# Design review: a helical minibinder for a fasciclin-repeat protein

The starting design was a 63-residue minibinder that laid two helices against a putative surface protein with fasciclin (FAS1) repeats from Sphingomonadaceae.

Target sequence: MRARRILSVAVTLAVAGCASAPTPVKAPAPPPNPTVGGVAMIATWTAVDNARAAPPLATFARAIDAAGLADTLAATGPFTVFAPTDTAFGRLAPGTLDALLLPENKPALAKLVTYHVVPGRLTVADLKARIAAGGGTATLTTLEGEPLTLGLVGTGIALTDVGGNKSYVETGDIREANGMMHVVNGIMIPTIG

Starting design: SESEKEEIKEKLMEEIQELLMKLIAYSYYENNDDGDEDEEAYRYKIKQLFKYYNKVQALLKSL

Predicted structure:
């Protein structure tokens, strides 16, 4: 029974398969993207492509296109986009959205759209961490140049524009090729003038 | 002069941006976050903002 050293050979074969891959620093796989309006958000797509695919974001996608910002927001980034829902746009007084989408008003629309975009890739956890570090509030500087103020209302994230109007994150942590998207229930309004 | 026209165009374009942002902001203030306005006063204010917006746009297009 001295041939029982066969066990050592079997261990050598198993070790050869496992021991040659000691790279323990890989990050865990990210969670799946949420759905928006029953549509899966695609992590390899841009914000514009995801917004075009999501029925509740159709108006924001039109706004990006009419503002001439599709290529800008598809660039390397990273960008964090706060995308208002069609319901948020539906609260506008009649004629307001139609005026914003006119070609002659493209500069105003671009100001509005870039106020919804922040440099960097900011998850819901990142936003909450900034709020905590700021003692209950934090600010984000938008591509438009003016700040959005972050706060908590319960467990939810509130964004306060420069006019004091609040919007809330409805669906967060939508990963995209060049950043992050959060769906919000209001339109953030930059300074007039 | 052409220089004066261009300066006026720039100011009118800034005013258009202001009016559009006011229209958006006032649409959201329909819930009276800043005060108690009745429905008639709200509709009148929106109508006046659009009336002025249309006047500024017409002037801008005439230059």
């Amino acid at each position: 029974m001295r041939a029982r050293r066969i066990l050592s050979v079997a261990v050598t074969l198993a070790v050869a398969g496992c021991a040659s891959a000691p790279t323990p620093v890989k990050a865990p796989a990210p969670p799946p993207n949420p759905t928006v309006g029953g549509v899966a958000m695609i992590a390899t797509w841009t914000a514009v492509d995801n917004a075009r695919a999501a029925p509740p974001l159709a108006t924001f996608a039109r706004a990006i296109d009419a503002a001439g910002l599709a290529d800008t927001l598809a660039a390397t980034g990273p960008f964090t986009v706060f995308a208002p829902t069609d319901t948020a746009f539906g609260r506008l007084a009649p004629g307001t959205l139609d005026a914003l989408l006119l070609p002659e008003n493209k500069p105003a629309l671009a100001k509005l759209v870039t106020y919804h975009v922040v440099p960097g890739r900011l998850t819901v956890a990142d936003l909450k961490a900034r709020i905590a570090a700021g003692g209950g509030t934090a600010t984000l500087t938008t591509l438009e140049g003016e700040p959005l103020t972050l706060g908590l209302v319960g467990t939810g994230i509130a964004l306060t524009d420069v006019g004091g109007n609040k919007s809330y994150v409805e669906t967060g942590d939508i990963r995209e090729a060049n950043g992050m998207m959060h769906v919000v229930n209001g339109i953030m309004i930059p300074t007039i003038g | 002069s052409e220089s004066e026209k261009e300066e006026i165009k720039e100011k009118l374009m800034e005013e258009i941006q202001e009016l559009l942002m006011k229209l958006i902001a006032y649409s959201y203030y329909e819930n009276n976050d800043d005060g108690d306005e009745d429905e008639e006063a709200y509709r009148y204010k929106i109508k006046q903002l659009f009336k002025y917006y249309n006047k500024v746009q017409a002037l801008l297009k005439s230059l």

All structures, and every verdict on whether an edit helped, hurt or preserved binding, were computed rather than measured.

Helix 1 of the binder set Leu20, Met21 and Ile24 into a hydrophobic patch formed by the target's Leu92, Leu100, Leu112, Ile189 and Ile192. Beyond them, binder Ser27 and Tyr28 hydrogen-bonded to the target's backbone. Helix 2 followed the target from Ala93 to Asn105, presenting the binder's Ile46, Phe50, Tyr53, Gln57 and Lys61. This design was the first lead, and each step edited the current lead.

## Step 1: K22E

K22E reversed the charge of the binder's Lys22, which rested against target Ile192 from helix 1. Checked in silico, it looked like a wash, and the lead stayed. Glu22 made no lasting contact, suggesting that the lysine's packing contributed little.

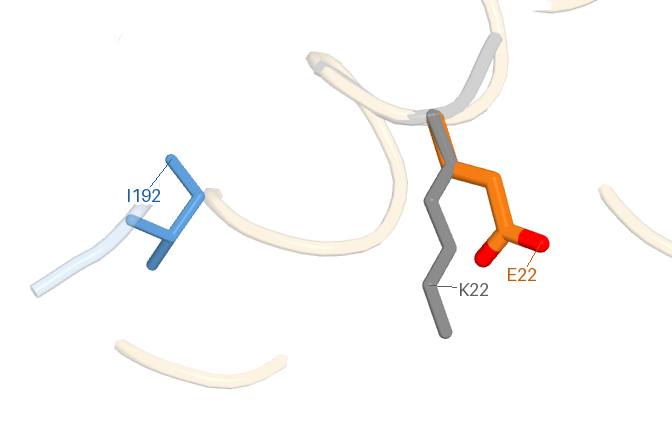
K22E beside target Ile192, with the old side chain in gray, the new one in orange and the target's residues in blue. Only one of the repeated predictions is pictured each time, with dashes for its possible hydrogen bonds; the text goes by what most predictions agree on, which may be fewer bonds.

## Step 2: K61P

K61P placed proline near the end of helix 2, where binder Lys61 formed a salt bridge with target Glu104. The variant's affinity was estimated to be far lower than the current lead's. It could not be placed reliably on the target. Proline lacks the backbone amide hydrogen a helix needs and may have disrupted this one.

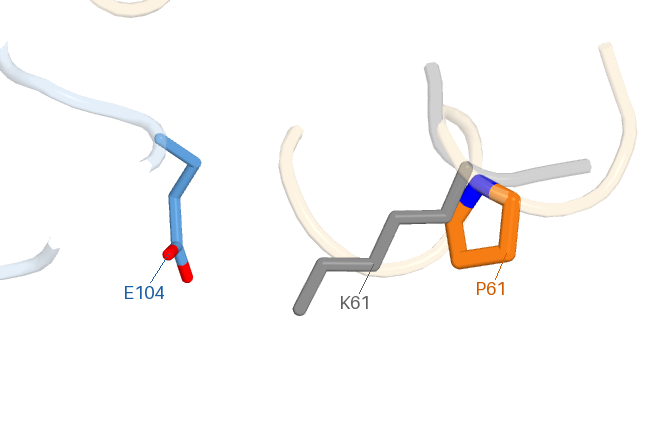
K61P beside target Glu104.

## Step 3: Q57M

Binder Gln57, on helix 2, hydrogen-bonded to target Asn105. Q57M yielded a binder predicted to grip about as firmly as the current lead, and it was not kept. Met57 lay against target Glu104, while binder Tyr28 gained a hydrogen bond to the backbone of target Ile187. The original bond was apparently dispensable, or offset by these contacts.

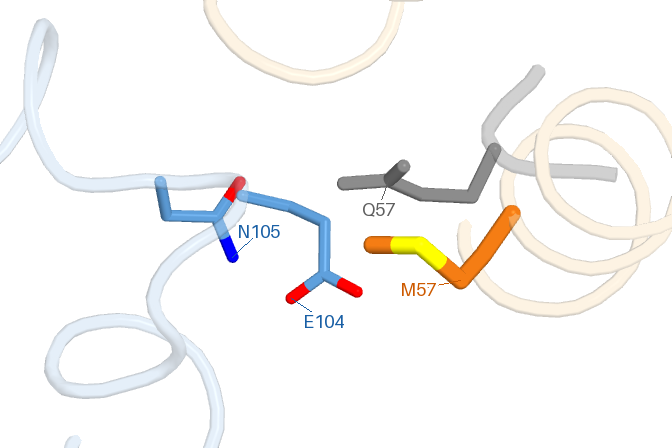
Q57M with target Glu104 and Asn105.

## Step 4: F50I

F50I replaced the binder's Phe50, whose ring reached from helix 2 to cover target Gly95 and Thr96. In silico, this looked like a major downgrade, and no dependable bound arrangement emerged. Glycine leaves the backbone exposed, and a flat ring probably covered it better than branched isoleucine could.

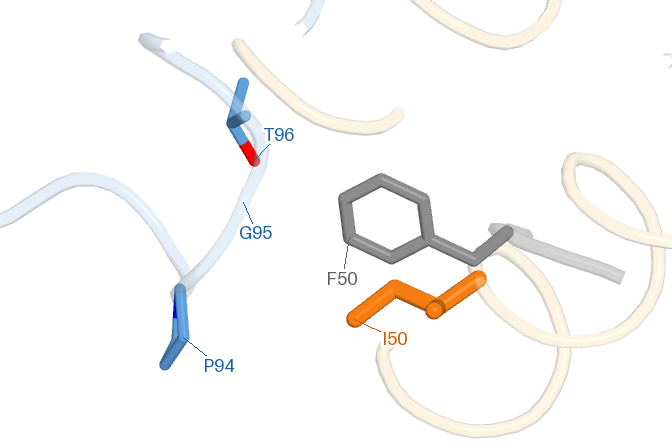
F50I with target Pro94, Gly95 and Thr96.

## Step 5: F50L

F50L exchanged the same ring over target Gly95 and Thr96 for leucine. Estimated affinity fell far below the current lead's, and the binding mode was again uncertain. Leucine suits helices well, so the two results together pointed to the missing aromatic face as the likely cause.

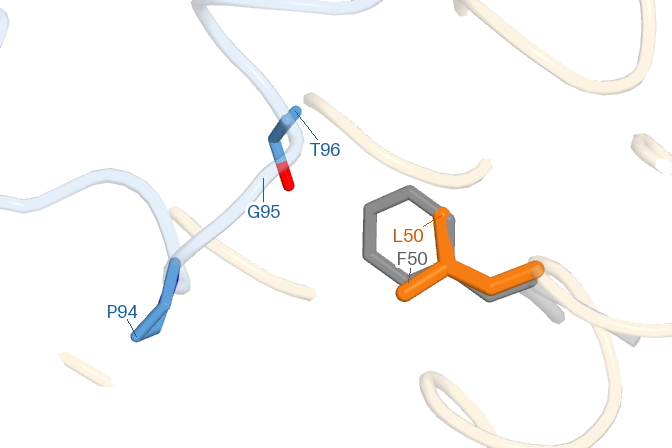
F50L with target Pro94, Gly95 and Thr96.

## Step 6: N31A

N31A shortened the binder's Asn31, a helix 1 residue with no persistent target contact. The resulting binder was predicted to grip more firmly and became the current lead. Ala31 had no steady partner either, and binder Ser27 stopped packing against target Ala93, so the contacts did not explain the gain. Alanine's preference for helices may have steadied helix 1.

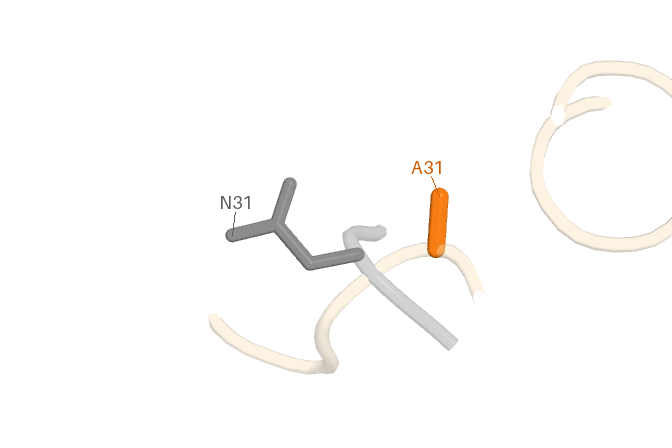
N31A, with no target residue near enough to be drawn.

## Step 7: M21L

M21L altered the center of the helix 1 interface, where binder Met21 touched target Ala108, Lys111, Leu112, Ile189, Pro190 and Ile192. The computational check showed a severe downgrade. Leu21 missed target Ala108 and Leu112, binder Gln17 left target Lys111, and binder Gln57 lost its bond to target Asn105. Shorter, branched leucine probably could not fill this pocket.

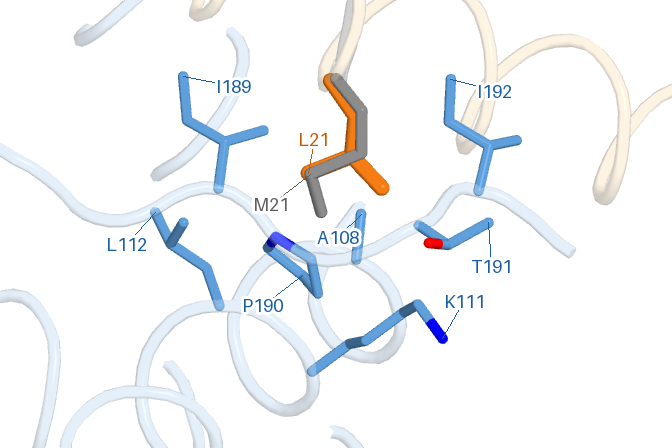
M21L among target Ala108, Lys111, Leu112 and Ile189 through Ile192.

## Step 8: Y53W

Y53W enlarged the binder's Tyr53, on helix 2, which leaned on target Ala99 and hydrogen-bonded to target Asn105. The variant's affinity was estimated to be much lower than the current lead's. Its placement was too doubtful for contacts to be read. Tryptophan may have been too bulky here, and it lacked the tyrosine hydroxyl.

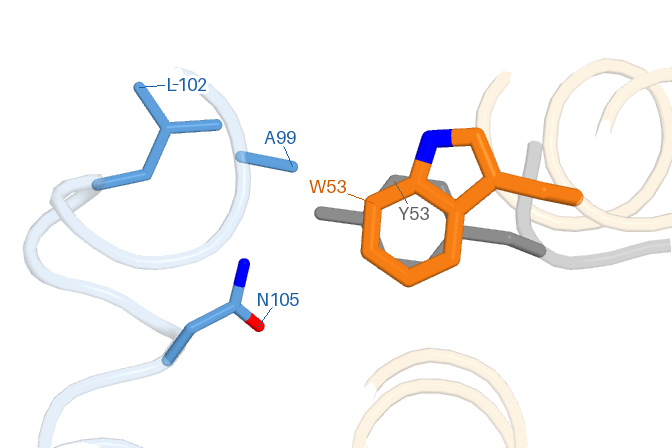
Y53W with target Ala99, Leu102 and Asn105.

## Step 9: K22D

K22D put aspartate where binder Lys22 met target Ile192. It yielded a binder expected to grip less firmly than the current lead. Asp22 held no steady contact, binder Gln17 shifted from target Lys111 to Ile192, and binder Glu18 left target Gly193. Glutamate had been tolerated in the starting design, so aspartate's poor fit to helices seemed a likelier cause than its charge.

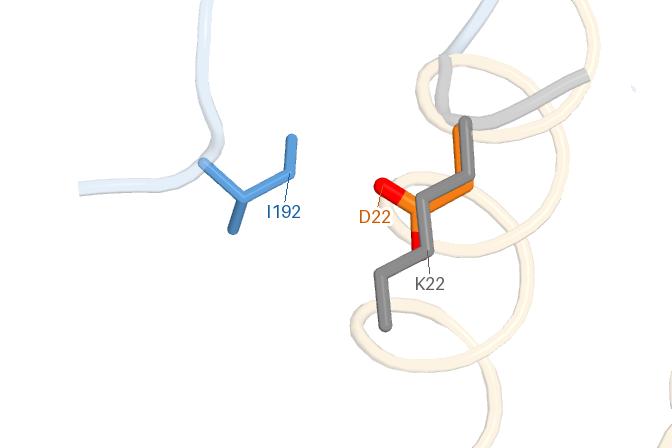
K22D beside target Ile192.

## Step 10: K61R

K61R preserved the charge of binder Lys61, which only grazed target Glu104 in the current lead. In silico, it made little difference and was not carried forward. Arg61 did form a salt bridge with Glu104, but such pairs at an interface's rim compete with water and this one probably added little.

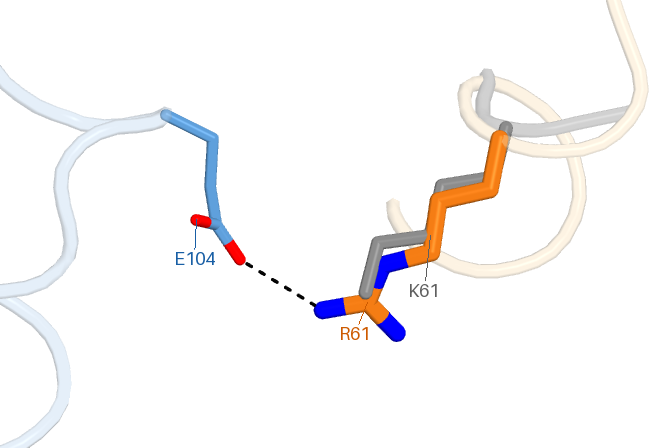
K61R beside target Glu104.

## Step 11: L20W

L20W introduced a large ring system on helix 1, where binder Leu20 nestled against target Leu100 and Asn105. Affinity was estimated to be far below the current lead's. No trustworthy complex was obtained, plausibly because a space that suited leucine could not hold tryptophan.

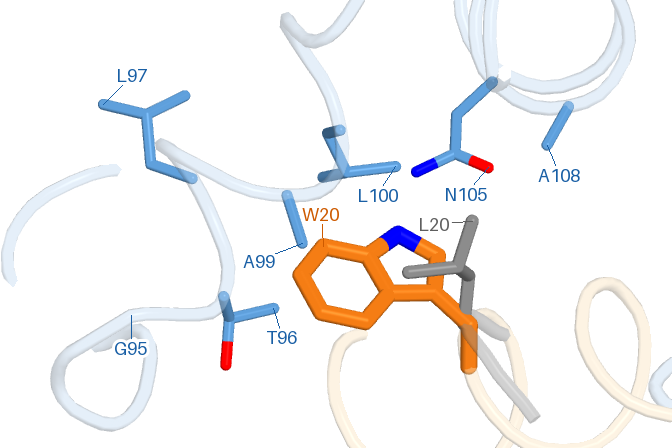
L20W laid onto the earlier design's pose, with nearby target residues including Thr96, Ala99, Leu100 and Asn105.

## Step 12: Y53F

Y53F removed the hydroxyl from binder Tyr53, the partner of target Ala99 and Asn105. The modelled binder gripped less firmly than the current lead. Phe53 still touched target Ala99, as binder Leu20 now did too, but the hydrogen bond to Asn105 was gone. With the ring preserved, that bond was the likely source of the difference.

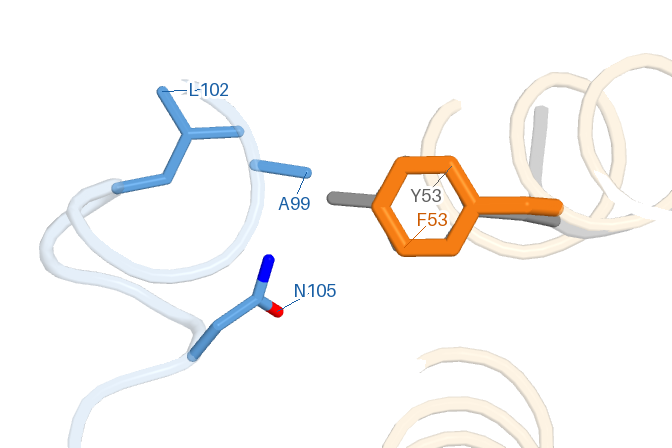
Y53F with target Ala99, Leu102 and Asn105.

## Step 13: A25L

A25L extended the binder's Ala25, which only just reached target Ile189 and Ile192 from helix 1. Checked in silico, it looked like an upgrade, and it joined N31A in the current lead. Leu25 packed against both isoleucines, probably burying hydrophobic surface that alanine had left open. Binder Leu20 and Ser27 also picked up target Ala99 and Ala93 respectively, while binder Met21 lost target Ala108.

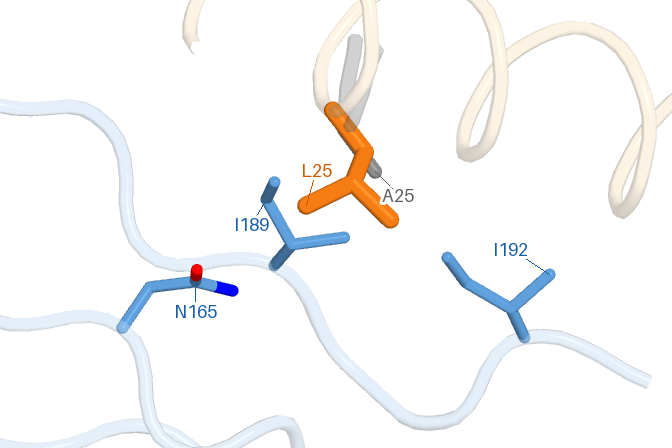
A25L with target Asn165, Ile189 and Ile192.

## Step 14: F50W

F50W widened the binder's ring over target Gly95 and Thr96. The variant's estimated affinity was lower than the current lead's. Trp50 kept those contacts and reached target Ala99, but binder Leu20 and Tyr53 both lost touch with that residue. An aromatic face seemed to preserve the binding mode, while the extra bulk probably crowded its neighbors.

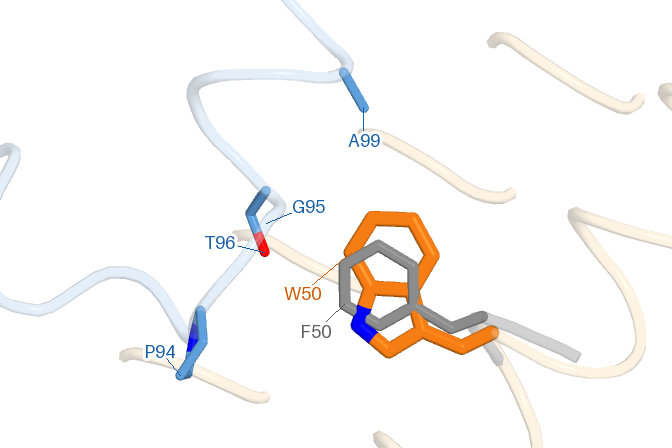
F50W with target Pro94, Gly95, Thr96 and Ala99.

## Step 15: I24V

I24V trimmed a carbon from the binder's Ile24, on helix 1, which sat among target Leu92, Leu100, Leu112 and Ile189. The predicted grip was weaker than the current lead's. Val24 retained only Leu92 and Ile189, probably leaving a gap in the core. Binder Met21 traded target Ile189 for Ala108, and binder Ala31 lost a contact it had by then acquired with target Arg91.

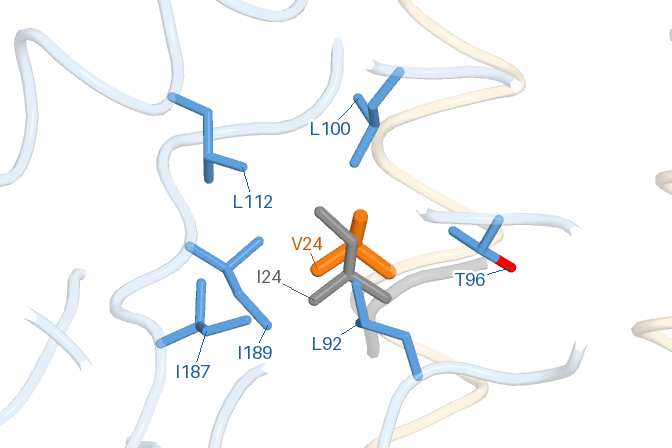
I24V among target Leu92, Thr96, Leu100, Leu112, Ile187 and Ile189.

## Step 16: M21F

M21F put a ring in place of binder Met21, which in the current lead touched target Leu112, Ile189, Pro190 and Ile192. It looked like an upgrade in silico and was carried forward with N31A and A25L. Phe21 kept those partners and added target Ala108 and Lys111. Unlike leucine, the ring appeared large enough to span the whole pocket.

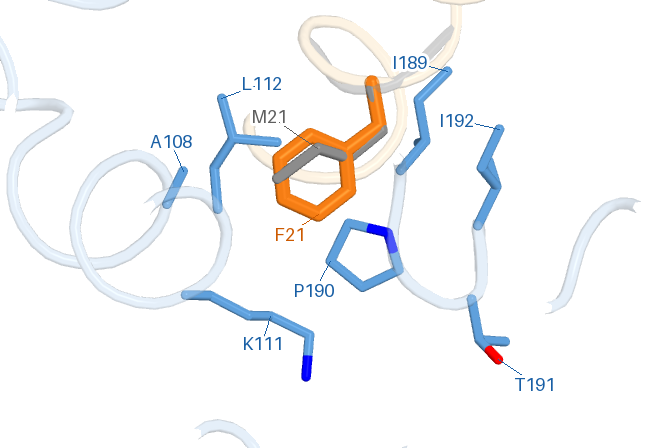
M21F among target Ala108, Lys111, Leu112 and Ile189 through Ile192.

## Step 17: Y28Q

Y28Q replaced the binder's Tyr28, on helix 1, which hydrogen-bonded to the backbone of target Ala88 and lay against target Arg91 and Ile187. Affinity was estimated to be close to the current lead's, and tyrosine stayed. Gln28 bonded to the backbone of target Ile187 instead, which may have compensated for the lost contacts.

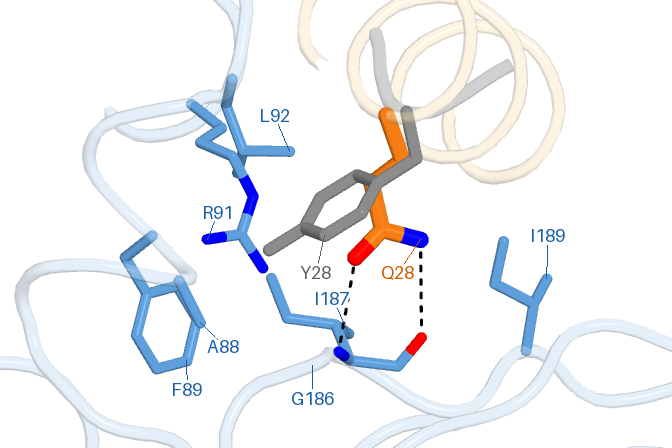
Y28Q with nearby target residues including Ala88, Arg91, Gly186 and Ile187.

## The final design and what the target wants

The best design came from step 16 and carried M21F+A25L+N31A. It was predicted to bind far better than the starting design, with a confidently modelled interface.

Final design: SESEKEEIKEKLMEEIQELLFKLILYSYYEANDDGDEDEEAYRYKIKQLFKYYNKVQALLKSL

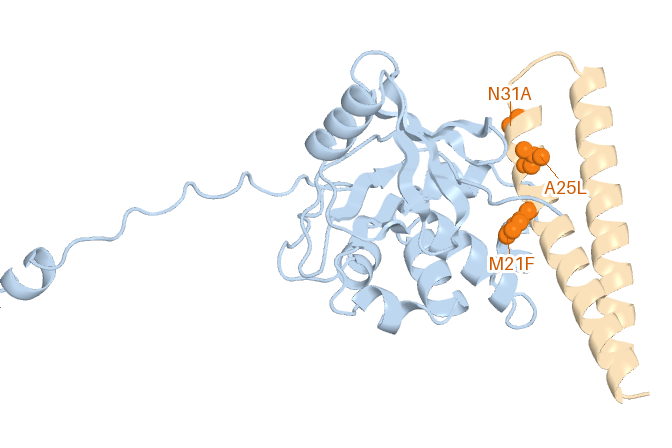
The final complex, with the target in pale blue, the binder in pale orange and the side chains changed by M21F+A25L+N31A as orange spheres.

The predictions favored a closely fitted hydrophobic face on the binder's helix 1: leucine at 20, phenylalanine at 21, isoleucine at 24, and leucine at 25 to cover target Ile189 and Ile192. Size appeared to matter in both directions, since leucine at 21 and valine at 24 fell short, while tryptophan at 20 seemed too large. On helix 2, they favored phenylalanine at 50 over target Gly95 and Thr96, and tyrosine at 53 with its hydrogen bond to target Asn105. Tryptophan at either site, isoleucine or leucine at 50, and phenylalanine at 53 were all disfavored.

The binder's periphery was more forgiving. Glutamate at 22, glutamine at 28, methionine at 57 and arginine at 61 each left predicted binding about unchanged. Outside the core, the predictions seemed mainly to favor residues that suit a helix, with alanine preferred at 31, and aspartate at 22 and proline at 61 best avoided.